Researcher: How does a nanobody grip a mostly helical surface where acidic side chains lie among methionines and aromatic rings? That is the problem posed by this site on a fungal HMG box domain-containing protein.

The target sequence is: MPKDETKRPRDRKKKDPNAPKRAMSAYMFFANEQRETVREENPGIAFGQVGKVLGEKWRALTTEEKAPYEKMAQDDKKRYEADKAKYNGTV

The starting nanobody is: EVQLVESGGGLVQPGRSLTLSCAASGFTDYIYEMGWYRQAPGKQRELVAAIGILTTKYADSVKGRFTISRDNAKNSIYLQMNSLRPEDTALYYCAAKSFREPDQRYWGQGTQVTVSS

Predicted structure:
């Protein structure tokens, strides 16, 4: 496509503080909720090991237990798409 | 910005009940956990109850007597405190954590609960 256009996306690759926050996955919602509990249950645990424990706990959840996090992720994706449209001025 | 406004504290006799309320406002981010903490004179601030997505936590000292609940439509939590004891006397704080700032806990000003004859 010819791009003769004007808009040059010359971003400095730096995150624009007004840019919409990226959508969070179901696992990310779960991990943020549970991280402190994992540290309390495992005093002195190294940071990298916290993530491993969280991943194991996530994989052990049933489909029904994951459902609220999946719902939150779906809702957050909708929020992100709406915010992105507004930020780009394309509504 | 998030503000947390507690209410419902007071002076009550042992064995009575109180309900604390906390309303959160100023949301620009999702709040995934809200809870109640308390601090008695000369003691460390301690968790009383917290409510998250799948889980509800209580301090052992209040299990069976206190119930936390959440109304997402009103961005509010409540603490029903039954069978109050003198050792429940403390300044009770509402607290919240957001998804995108997991290292930051927001705090209310606190509401005093005093259980005394």
């Amino acid at each position: 496509m010819p791009k003769d256009e004007t808009k040059r996306p010359r971003d400095r690759k730096k995150k624009d503080p007004n840019a919409p926050k990226r959508a969070m996955s179901a696992y990310m919602f779960f991990a943020n909720e549970q991280r402190e509990t994992v540290r309390e249950e495992n005093p002195g645990i190294a940071f990298g090991q916290v993530g491993k424990v969280l991943g194991e706990k996530w994989r052990a959840l049933t489909t029904e237990e994951k459902a609220p996090y999946e719902k939150m992720a779906q809702d957050d994706k909708k929020r992100y798409e709406a915010d992105k449209a507004k930020y780009n001025g394309t509504v | 910005e998030v503000q947390l406004v507690e209410s419902g504290g007071g002076l009550v006799q042992p064995g009575r009940s109180l309900t604390l309320s906390c309303a959160a406002s100023g949301f620009t981010d999702y709040i995934y956990e809200m809870g109640w903490y308390r601090q008695a004179p000369g003691k460390q601030r301690e968790l009383v109850a917290a409510i998250g997505i799948l889980t509800t936590k209580y301090a052992d000292s209040v299990k069976g007597r206190f119930t936390i609940s959440r109304d997402n439509a009103k961005n509010s939590i409540y603490l029903q405190m039954n069978s109050l004891r003198p050792e429940d006397t403390a300044l009770y704080y509402c607290a919240a954590k957001s998804f995108r700032e997991p290292d930051q806990r927001y705090w209310g000003q606190g509401t005093q609960v005093t259980v005394s004859s």

Modeller: Every gain, loss or tie I describe is a computational estimate, as is every structure, and none is measured. Residues are numbered sequentially along each chain, without an antibody scheme. Each candidate is one mutation of the baseline, the best design so far.

Researcher: Lys97, in the binder's CDR3, forms a salt bridge with target Glu36. Is Lys97His a gain, a loss or neutral for binding?

Modeller: Neutral, as predicted, so the baseline stays. Histidine makes no lasting target contact, while binder Tyr30 gains packing against target Asp75 and a hydrogen bond to the Asp76 backbone. The bridge may be dispensable, or those gains may offset it.

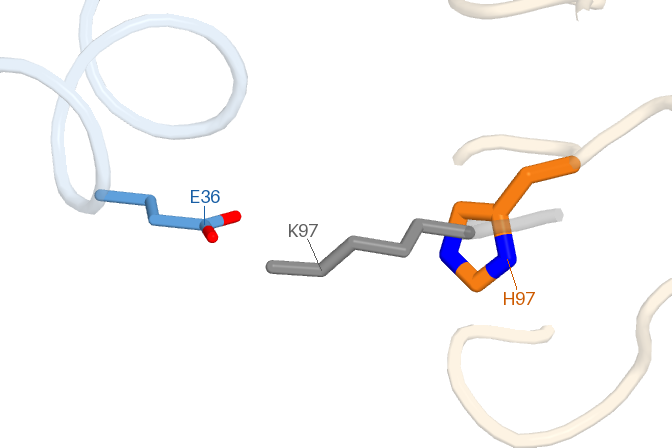
Lys97His beside target Glu36, with the old side chain gray, the new one orange and target residues blue. Here and below, any dashes link polar atoms that lie close in one sampled model; the text counts only contacts that most of the models share.

Researcher: Phe99 in CDR3 rests against target Met24, Phe29 and Met72, and its backbone hydrogen-bonds to Asn32. What's the verdict on Phe99Leu?

Modeller: Favourable: predicted binding improves, and this becomes the baseline. Leucine keeps the backbone bond and packs against target Glu33. Target Lys21 loses contact with binder Arg100 but gains a salt bridge to binder Glu101. A smaller side chain may let the loop settle better.

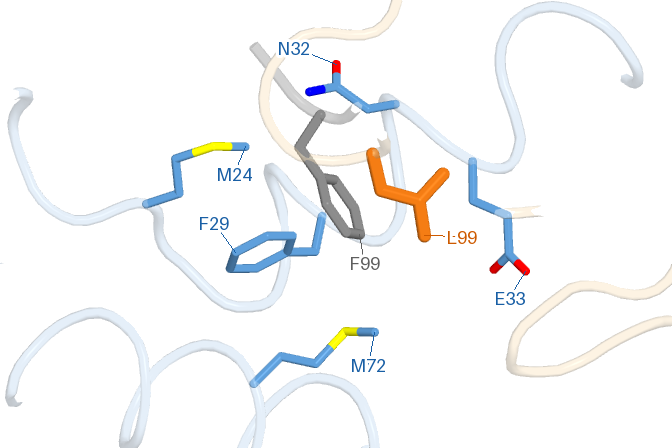
Phe99Leu with target Met24, Phe29, Asn32, Glu33 and Met72.

Researcher: Arg100 in CDR3 touches target Met24 and forms a salt bridge with Asp76, close to the target's positive Arg79. Is binding stronger or weaker with Arg100Tyr?

Modeller: Weaker, in the prediction. No reliable pose emerges, but giving up the charge that pairs with target Asp76 is a plausible cost.

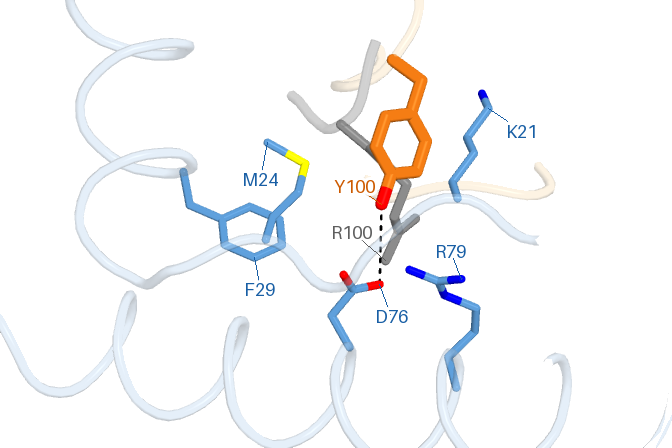
Arg100Tyr with target Met24, Asp76 and Arg79.

Researcher: Leu54 in CDR2 nestles against target Leu61, Glu65 and Tyr69. Does Leu54Asn make the association less stable?

Modeller: Yes, the modelled association is far less stable. The geometry is uncertain, though a polar amide probably pays to shed water here without replacing leucine's hydrophobic packing.

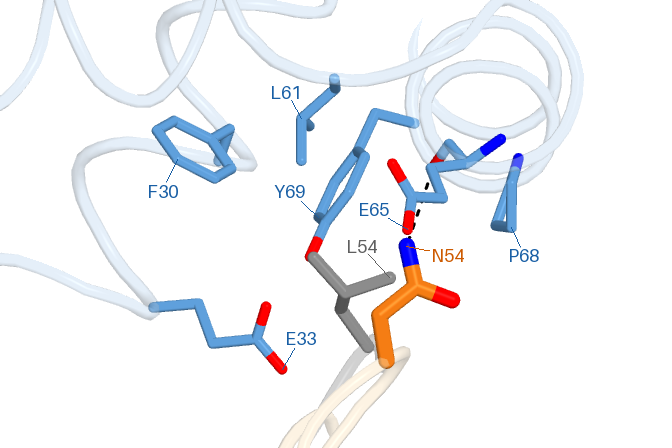
Leu54Asn with target Leu61, Glu65 and Tyr69.

Researcher: Arg100Asp reverses the binder charge paired with target Asp76. Does it compromise binding relative to the baseline?

Modeller: Yes, predicted binding suffers badly. The candidate cannot be placed with confidence, but an attraction to target Asp76 presumably turns into repulsion.

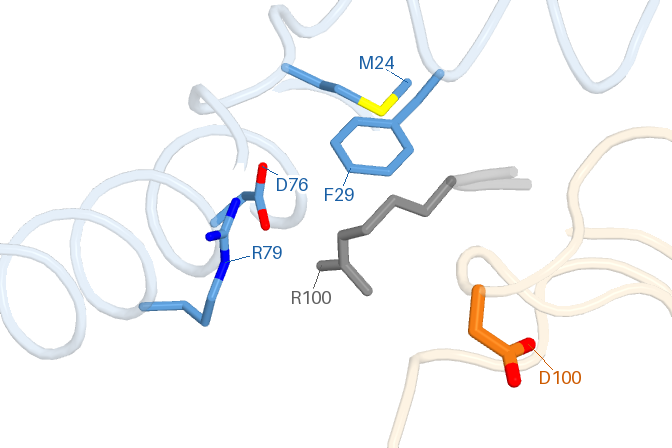
Arg100Asp laid onto the baseline's pose, with target Met24, Phe29, Asp76 and Arg79.

Researcher: Glu101 in CDR3 has that salt bridge to target Lys21. Would you label Glu101Arg a gain, a loss or neutral?

Modeller: A predicted loss. Its new contacts are unclear, though the likely penalty is putting a positive charge beside the target's lysine.

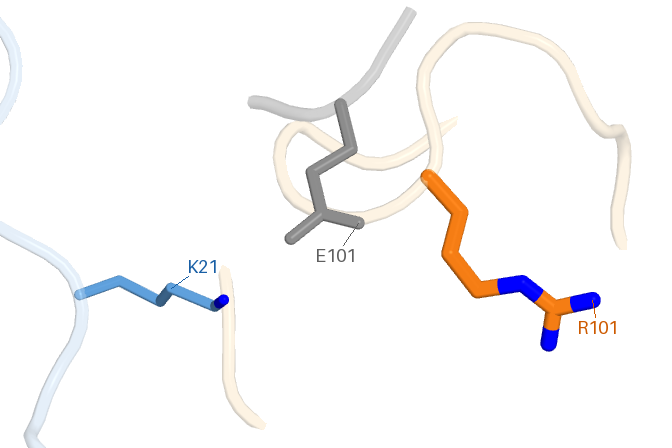
Glu101Arg beside target Lys21.

Researcher: Binder Leu99 touches target Glu33 and bonds through its backbone to Asn32. What's the verdict on Leu99Tyr?

Modeller: Unfavourable, with weaker computed binding. The ring meets target Met24, Phe29 and Met72, as phenylalanine does. Some contacts appear elsewhere, but binder Arg100 loses target Met24 and its Asp76 salt bridge, and binder Leu54 loses target Glu65. Accommodating the ring seems to disturb other residues.

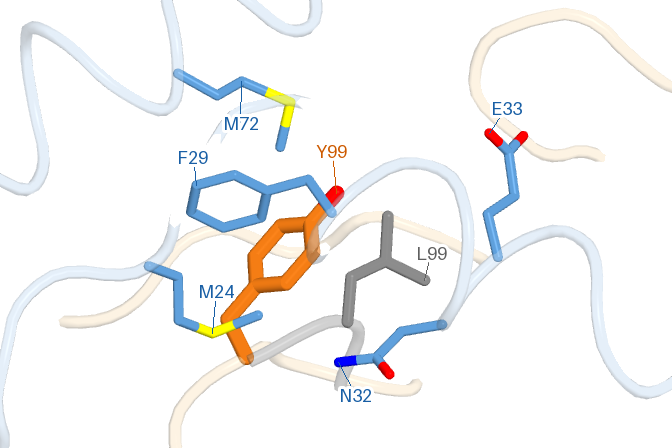
Leu99Tyr with target Met24, Phe29, Glu33 and Met72.

Researcher: Leu54Ile puts an isomer at the binder position facing target Leu61, Glu65 and Tyr69. Stronger or weaker?

Modeller: Weaker binding is expected, with no dependable pose. Isoleucine is similarly hydrophobic but branches nearer the backbone, which suggests that shape matters here too.

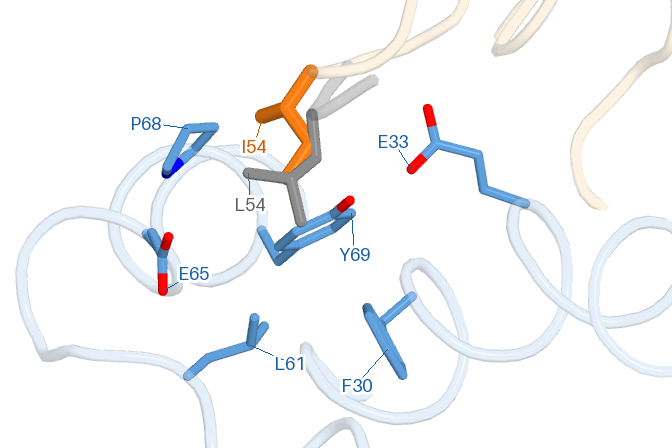
Leu54Ile with target Leu61, Glu65 and Tyr69.

Researcher: Leu54Met offers that same target patch an unbranched side chain. Does it make the association less stable?

Modeller: Yes, predicted stability falls. Its placement is unresolved, but flexible methionine may lose more freedom on binding and fit less snugly than leucine.

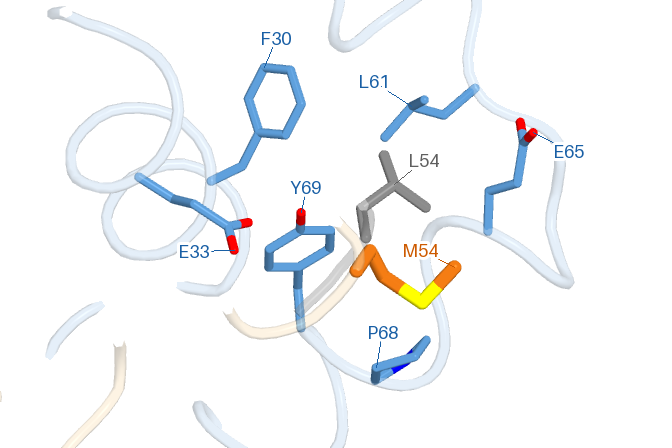
Leu54Met with target Leu61, Glu65 and Tyr69.

Researcher: Arg100Trp puts a large ring where the binder meets target Met24 and Asp76. Does it compromise binding?

Modeller: Yes, according to the prediction. There is no trustworthy pose to inspect, but extra aromatic surface apparently cannot substitute for the salt bridge.

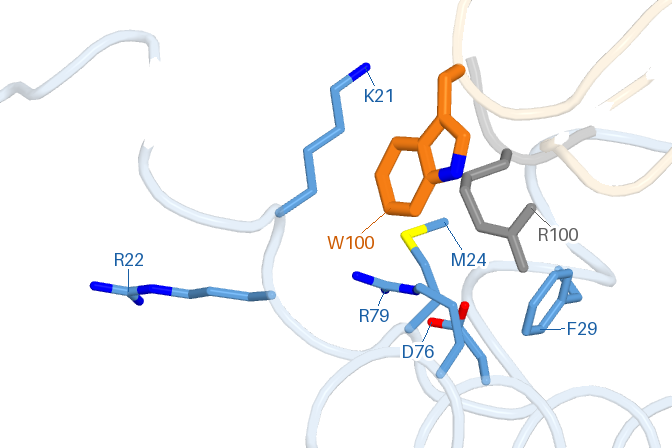
Arg100Trp with target Met24, Phe29, Asp76 and Arg79.

Researcher: Leu54Phe enlarges the binder side chain lying against target Leu61, Glu65 and Tyr69. Gain, loss or neutral?

Modeller: A computed loss. The ring keeps target Glu65 and Tyr69 but trades Leu61 for Pro68, and binder Lys57 loses its hydrogen bond to target Thr37. The added bulk probably shifts how CDR2 sits.

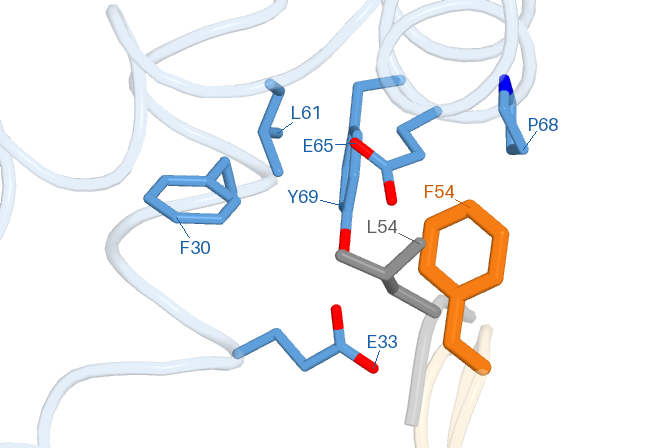
Leu54Phe with target Leu61, Glu65, Pro68 and Tyr69.

Researcher: In the baseline, Lys57 in CDR2 has that bond to target Thr37 and a salt bridge to Glu40. What's the verdict on Lys57Arg?

Modeller: Neutral. Predicted binding is about unchanged, so lysine stays. Arginine bridges to both target Glu36 and Glu40, and leans on Thr37 without the hydrogen bond. Either positive side chain seems adequate for this acidic patch.

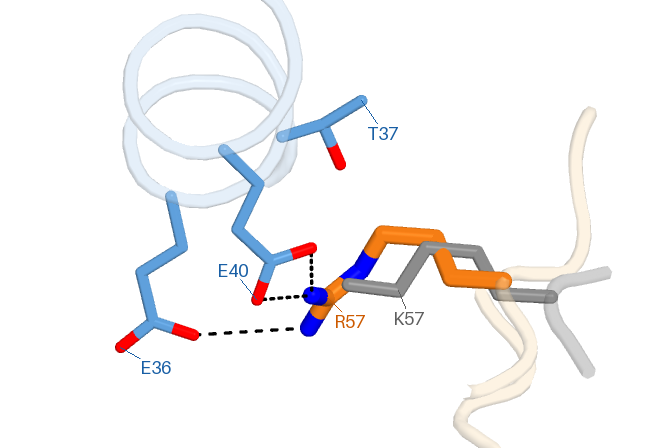
Lys57Arg with target Glu36, Thr37 and Glu40.

Researcher: Ile53 in CDR2 contacts target Glu33, Pro68, Tyr69 and Met72, with a backbone hydrogen bond to that glutamate. Is Ile53Thr stronger or weaker?

Modeller: Stronger, as modelled, and it joins Phe99Leu in the baseline. Threonine keeps the backbone bond and the packing against target Pro68, Tyr69 and Met72, while adding a side-chain hydrogen bond to target Glu33. Binder Leu99 also reaches target Met72. A hydroxyl paired with a methyl likely suits this partly polar spot.

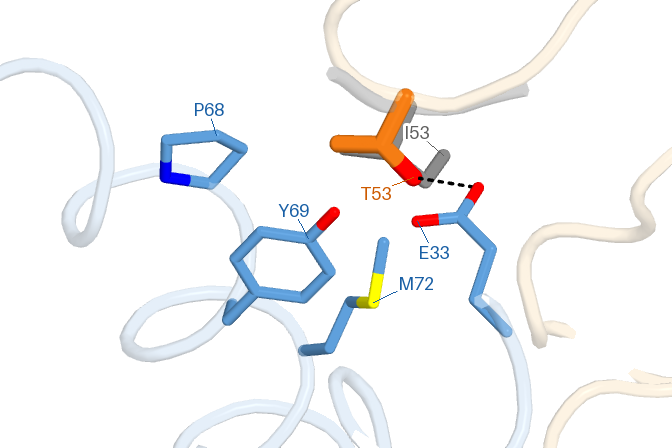
Ile53Thr with target Glu33, Pro68, Tyr69 and Met72.

Researcher: Ile31 in CDR1 touches target Met72. Does Ile31Met make the association less stable?

Modeller: No, the predicted association becomes more stable, and this mutation is carried forward too. Methionine spans target Phe29, Met72 and Asp75. Binder Tyr30 also gains packing against target Met72 and Asp75, and a hydrogen bond to the latter. The longer chain probably reaches surface that isoleucine cannot.

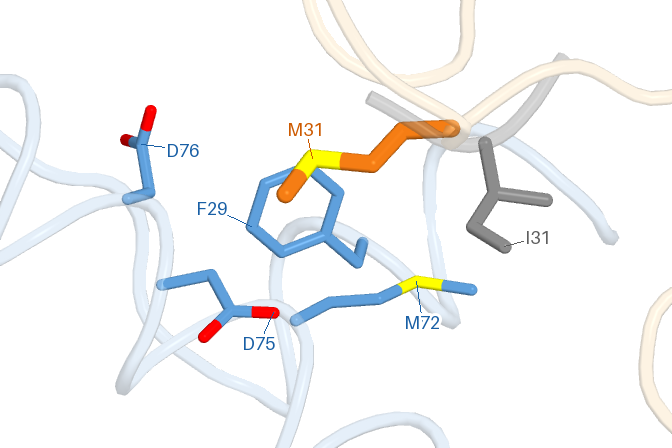
Ile31Met with target Phe29, Met72 and Asp75.

Researcher: Binder Lys97 still pairs with target Glu36. Does Lys97Arg compromise binding relative to this baseline?

Modeller: No, it roughly matches it in the prediction, and lysine remains. Arginine exchanges the bridge for hydrogen bonds to the target backbone at Asn32 and Glu33. As with histidine, the bridge appears replaceable.

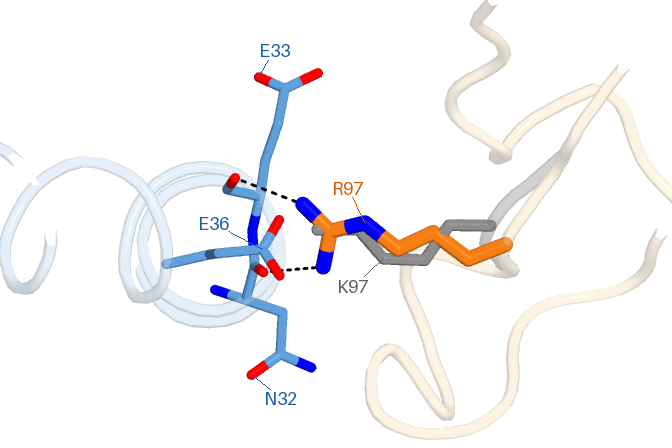
Lys97Arg with target Asn32, Glu33 and Glu36.

Researcher: Binder Leu99 now lies against target Phe29, Glu33 and Met72, with its backbone bond to Asn32 intact. Is Leu99His a gain, a loss or neutral?

Modeller: A large predicted loss. Histidine retains those contacts except target Glu33, but binder Met31 loses target Phe29 and Met72. A polar ring may suit this hydrophobic patch poorly and disrupt the packing shared by CDR1 and CDR3.

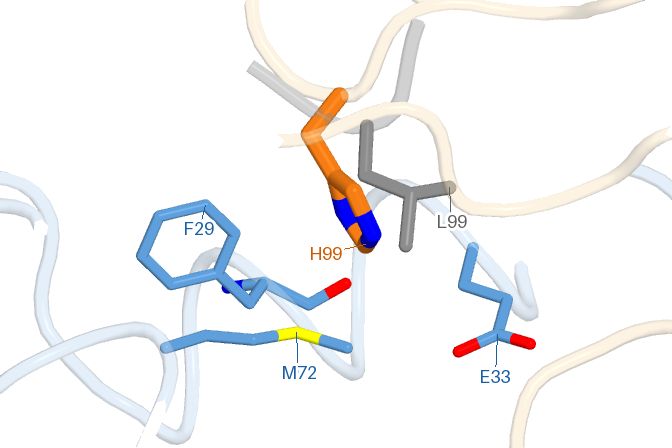
Leu99His with target Phe29, Glu33 and Met72.

Researcher: Binder Arg100 now touches target Phe29 as well as Met24, and still pairs with Asp76. What's the verdict on Arg100Tyr in this setting?

Modeller: Unfavourable again, with weaker predicted binding. Tyrosine contacts target Lys21, Met24, Phe29, Asp76 and Arg79, with hydrogen bonds to Lys21 and Arg79. Yet the salt bridge is gone, binder Tyr30 loses target Met72 and its bond to Asp75, and binder Met31 loses target Phe29. The new contacts apparently fail to repay those losses.

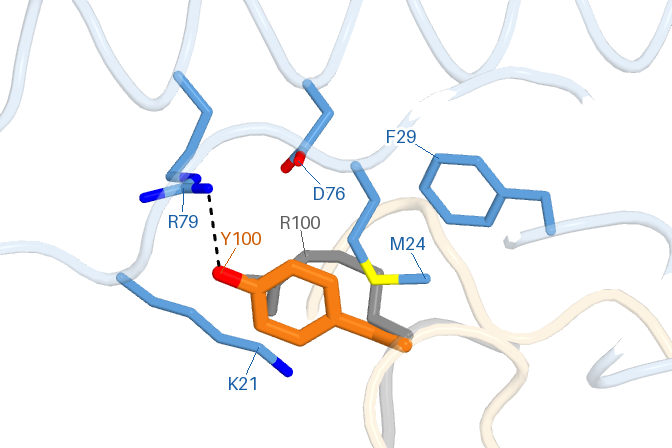
Arg100Tyr with target Lys21, Met24, Phe29, Asp76 and Arg79.

Researcher: Pro102 in CDR3 sits against target Asn32. Stronger or weaker with Pro102Gln?

Modeller: Weaker, as computed. Glutamine touches the same residue, so the contacts don't explain it. Proline's rigidity might help hold the loop's shape.

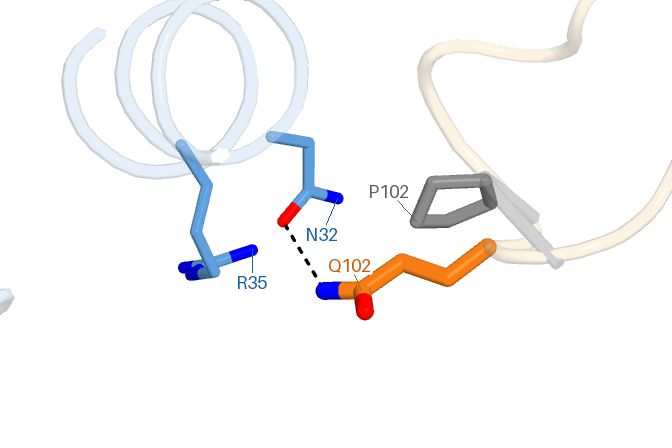
Pro102Gln with target Asn32 and Arg35.

Researcher: Arg100Ile places a branched hydrocarbon where the binder meets target Met24, Phe29 and Asp76. Does it make the association less stable?

Modeller: Yes, modelled stability drops. Isoleucine keeps target Met24 and Phe29 but cannot pair with Asp76, and binder Tyr30 loses packing against target Met72 and Asp75. Like the other replacements here, it points to a need for the positive charge.

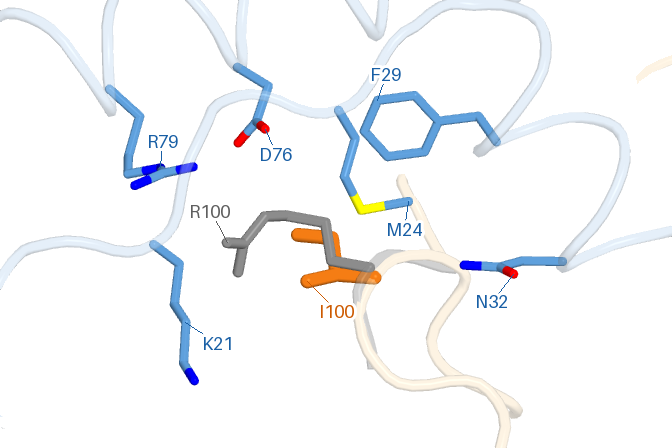
Arg100Ile with target Met24, Phe29, Asp76 and Arg79.

Researcher: Which design ranks best overall?

Modeller: The one carrying Ile31Met, Ile53Thr and Phe99Leu. It is predicted to bind far better than the start, and its interface is modelled with confidence.

Its sequence is: EVQLVESGGGLVQPGRSLTLSCAASGFTDYMYEMGWYRQAPGKQRELVAAIGTLTTKYADSVKGRFTISRDNAKNSIYLQMNSLRPEDTALYYCAAKSLREPDQRYWGQGTQVTVSS

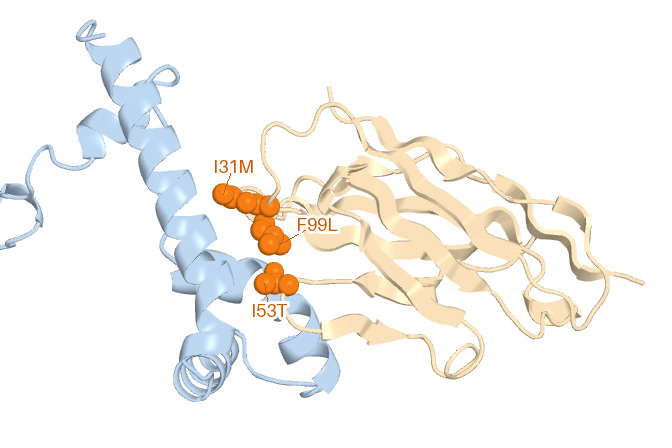
The whole final complex, with the target pale blue, the binder pale orange and the side chains that differ from the start as orange spheres.

Researcher: What does this target want from a binder?

Modeller: The predictions favour well-fitted packing around target Phe29 and Met72, supplied by a long, flexible methionine at binder position 31 and leucine at 99, with binder Tyr30 alongside. In CDR2, they favour threonine at 53, which both packs and hydrogen-bonds to target Glu33, and leucine at 54 against target Leu61 and Tyr69.

Around that core, they favour complementary charges: binder Arg100 for target Asp76, despite the nearby target Arg79, and binder Glu101 for target Lys21. Binder Lys57, Lys97 and Arg105 face the target's Glu36 and Glu40. This edge looks more tolerant, accepting arginine at 57 and either arginine or histidine at 97.

On the binder, the predictions argue against rings at 99, uncharged replacements at 100, charge reversal at 101, exchanging Pro102 for glutamine, and even similar hydrophobic substitutes at 54. The largest predicted penalties come from polar side chains at the packing positions 54 and 99, and from a negative charge at 100.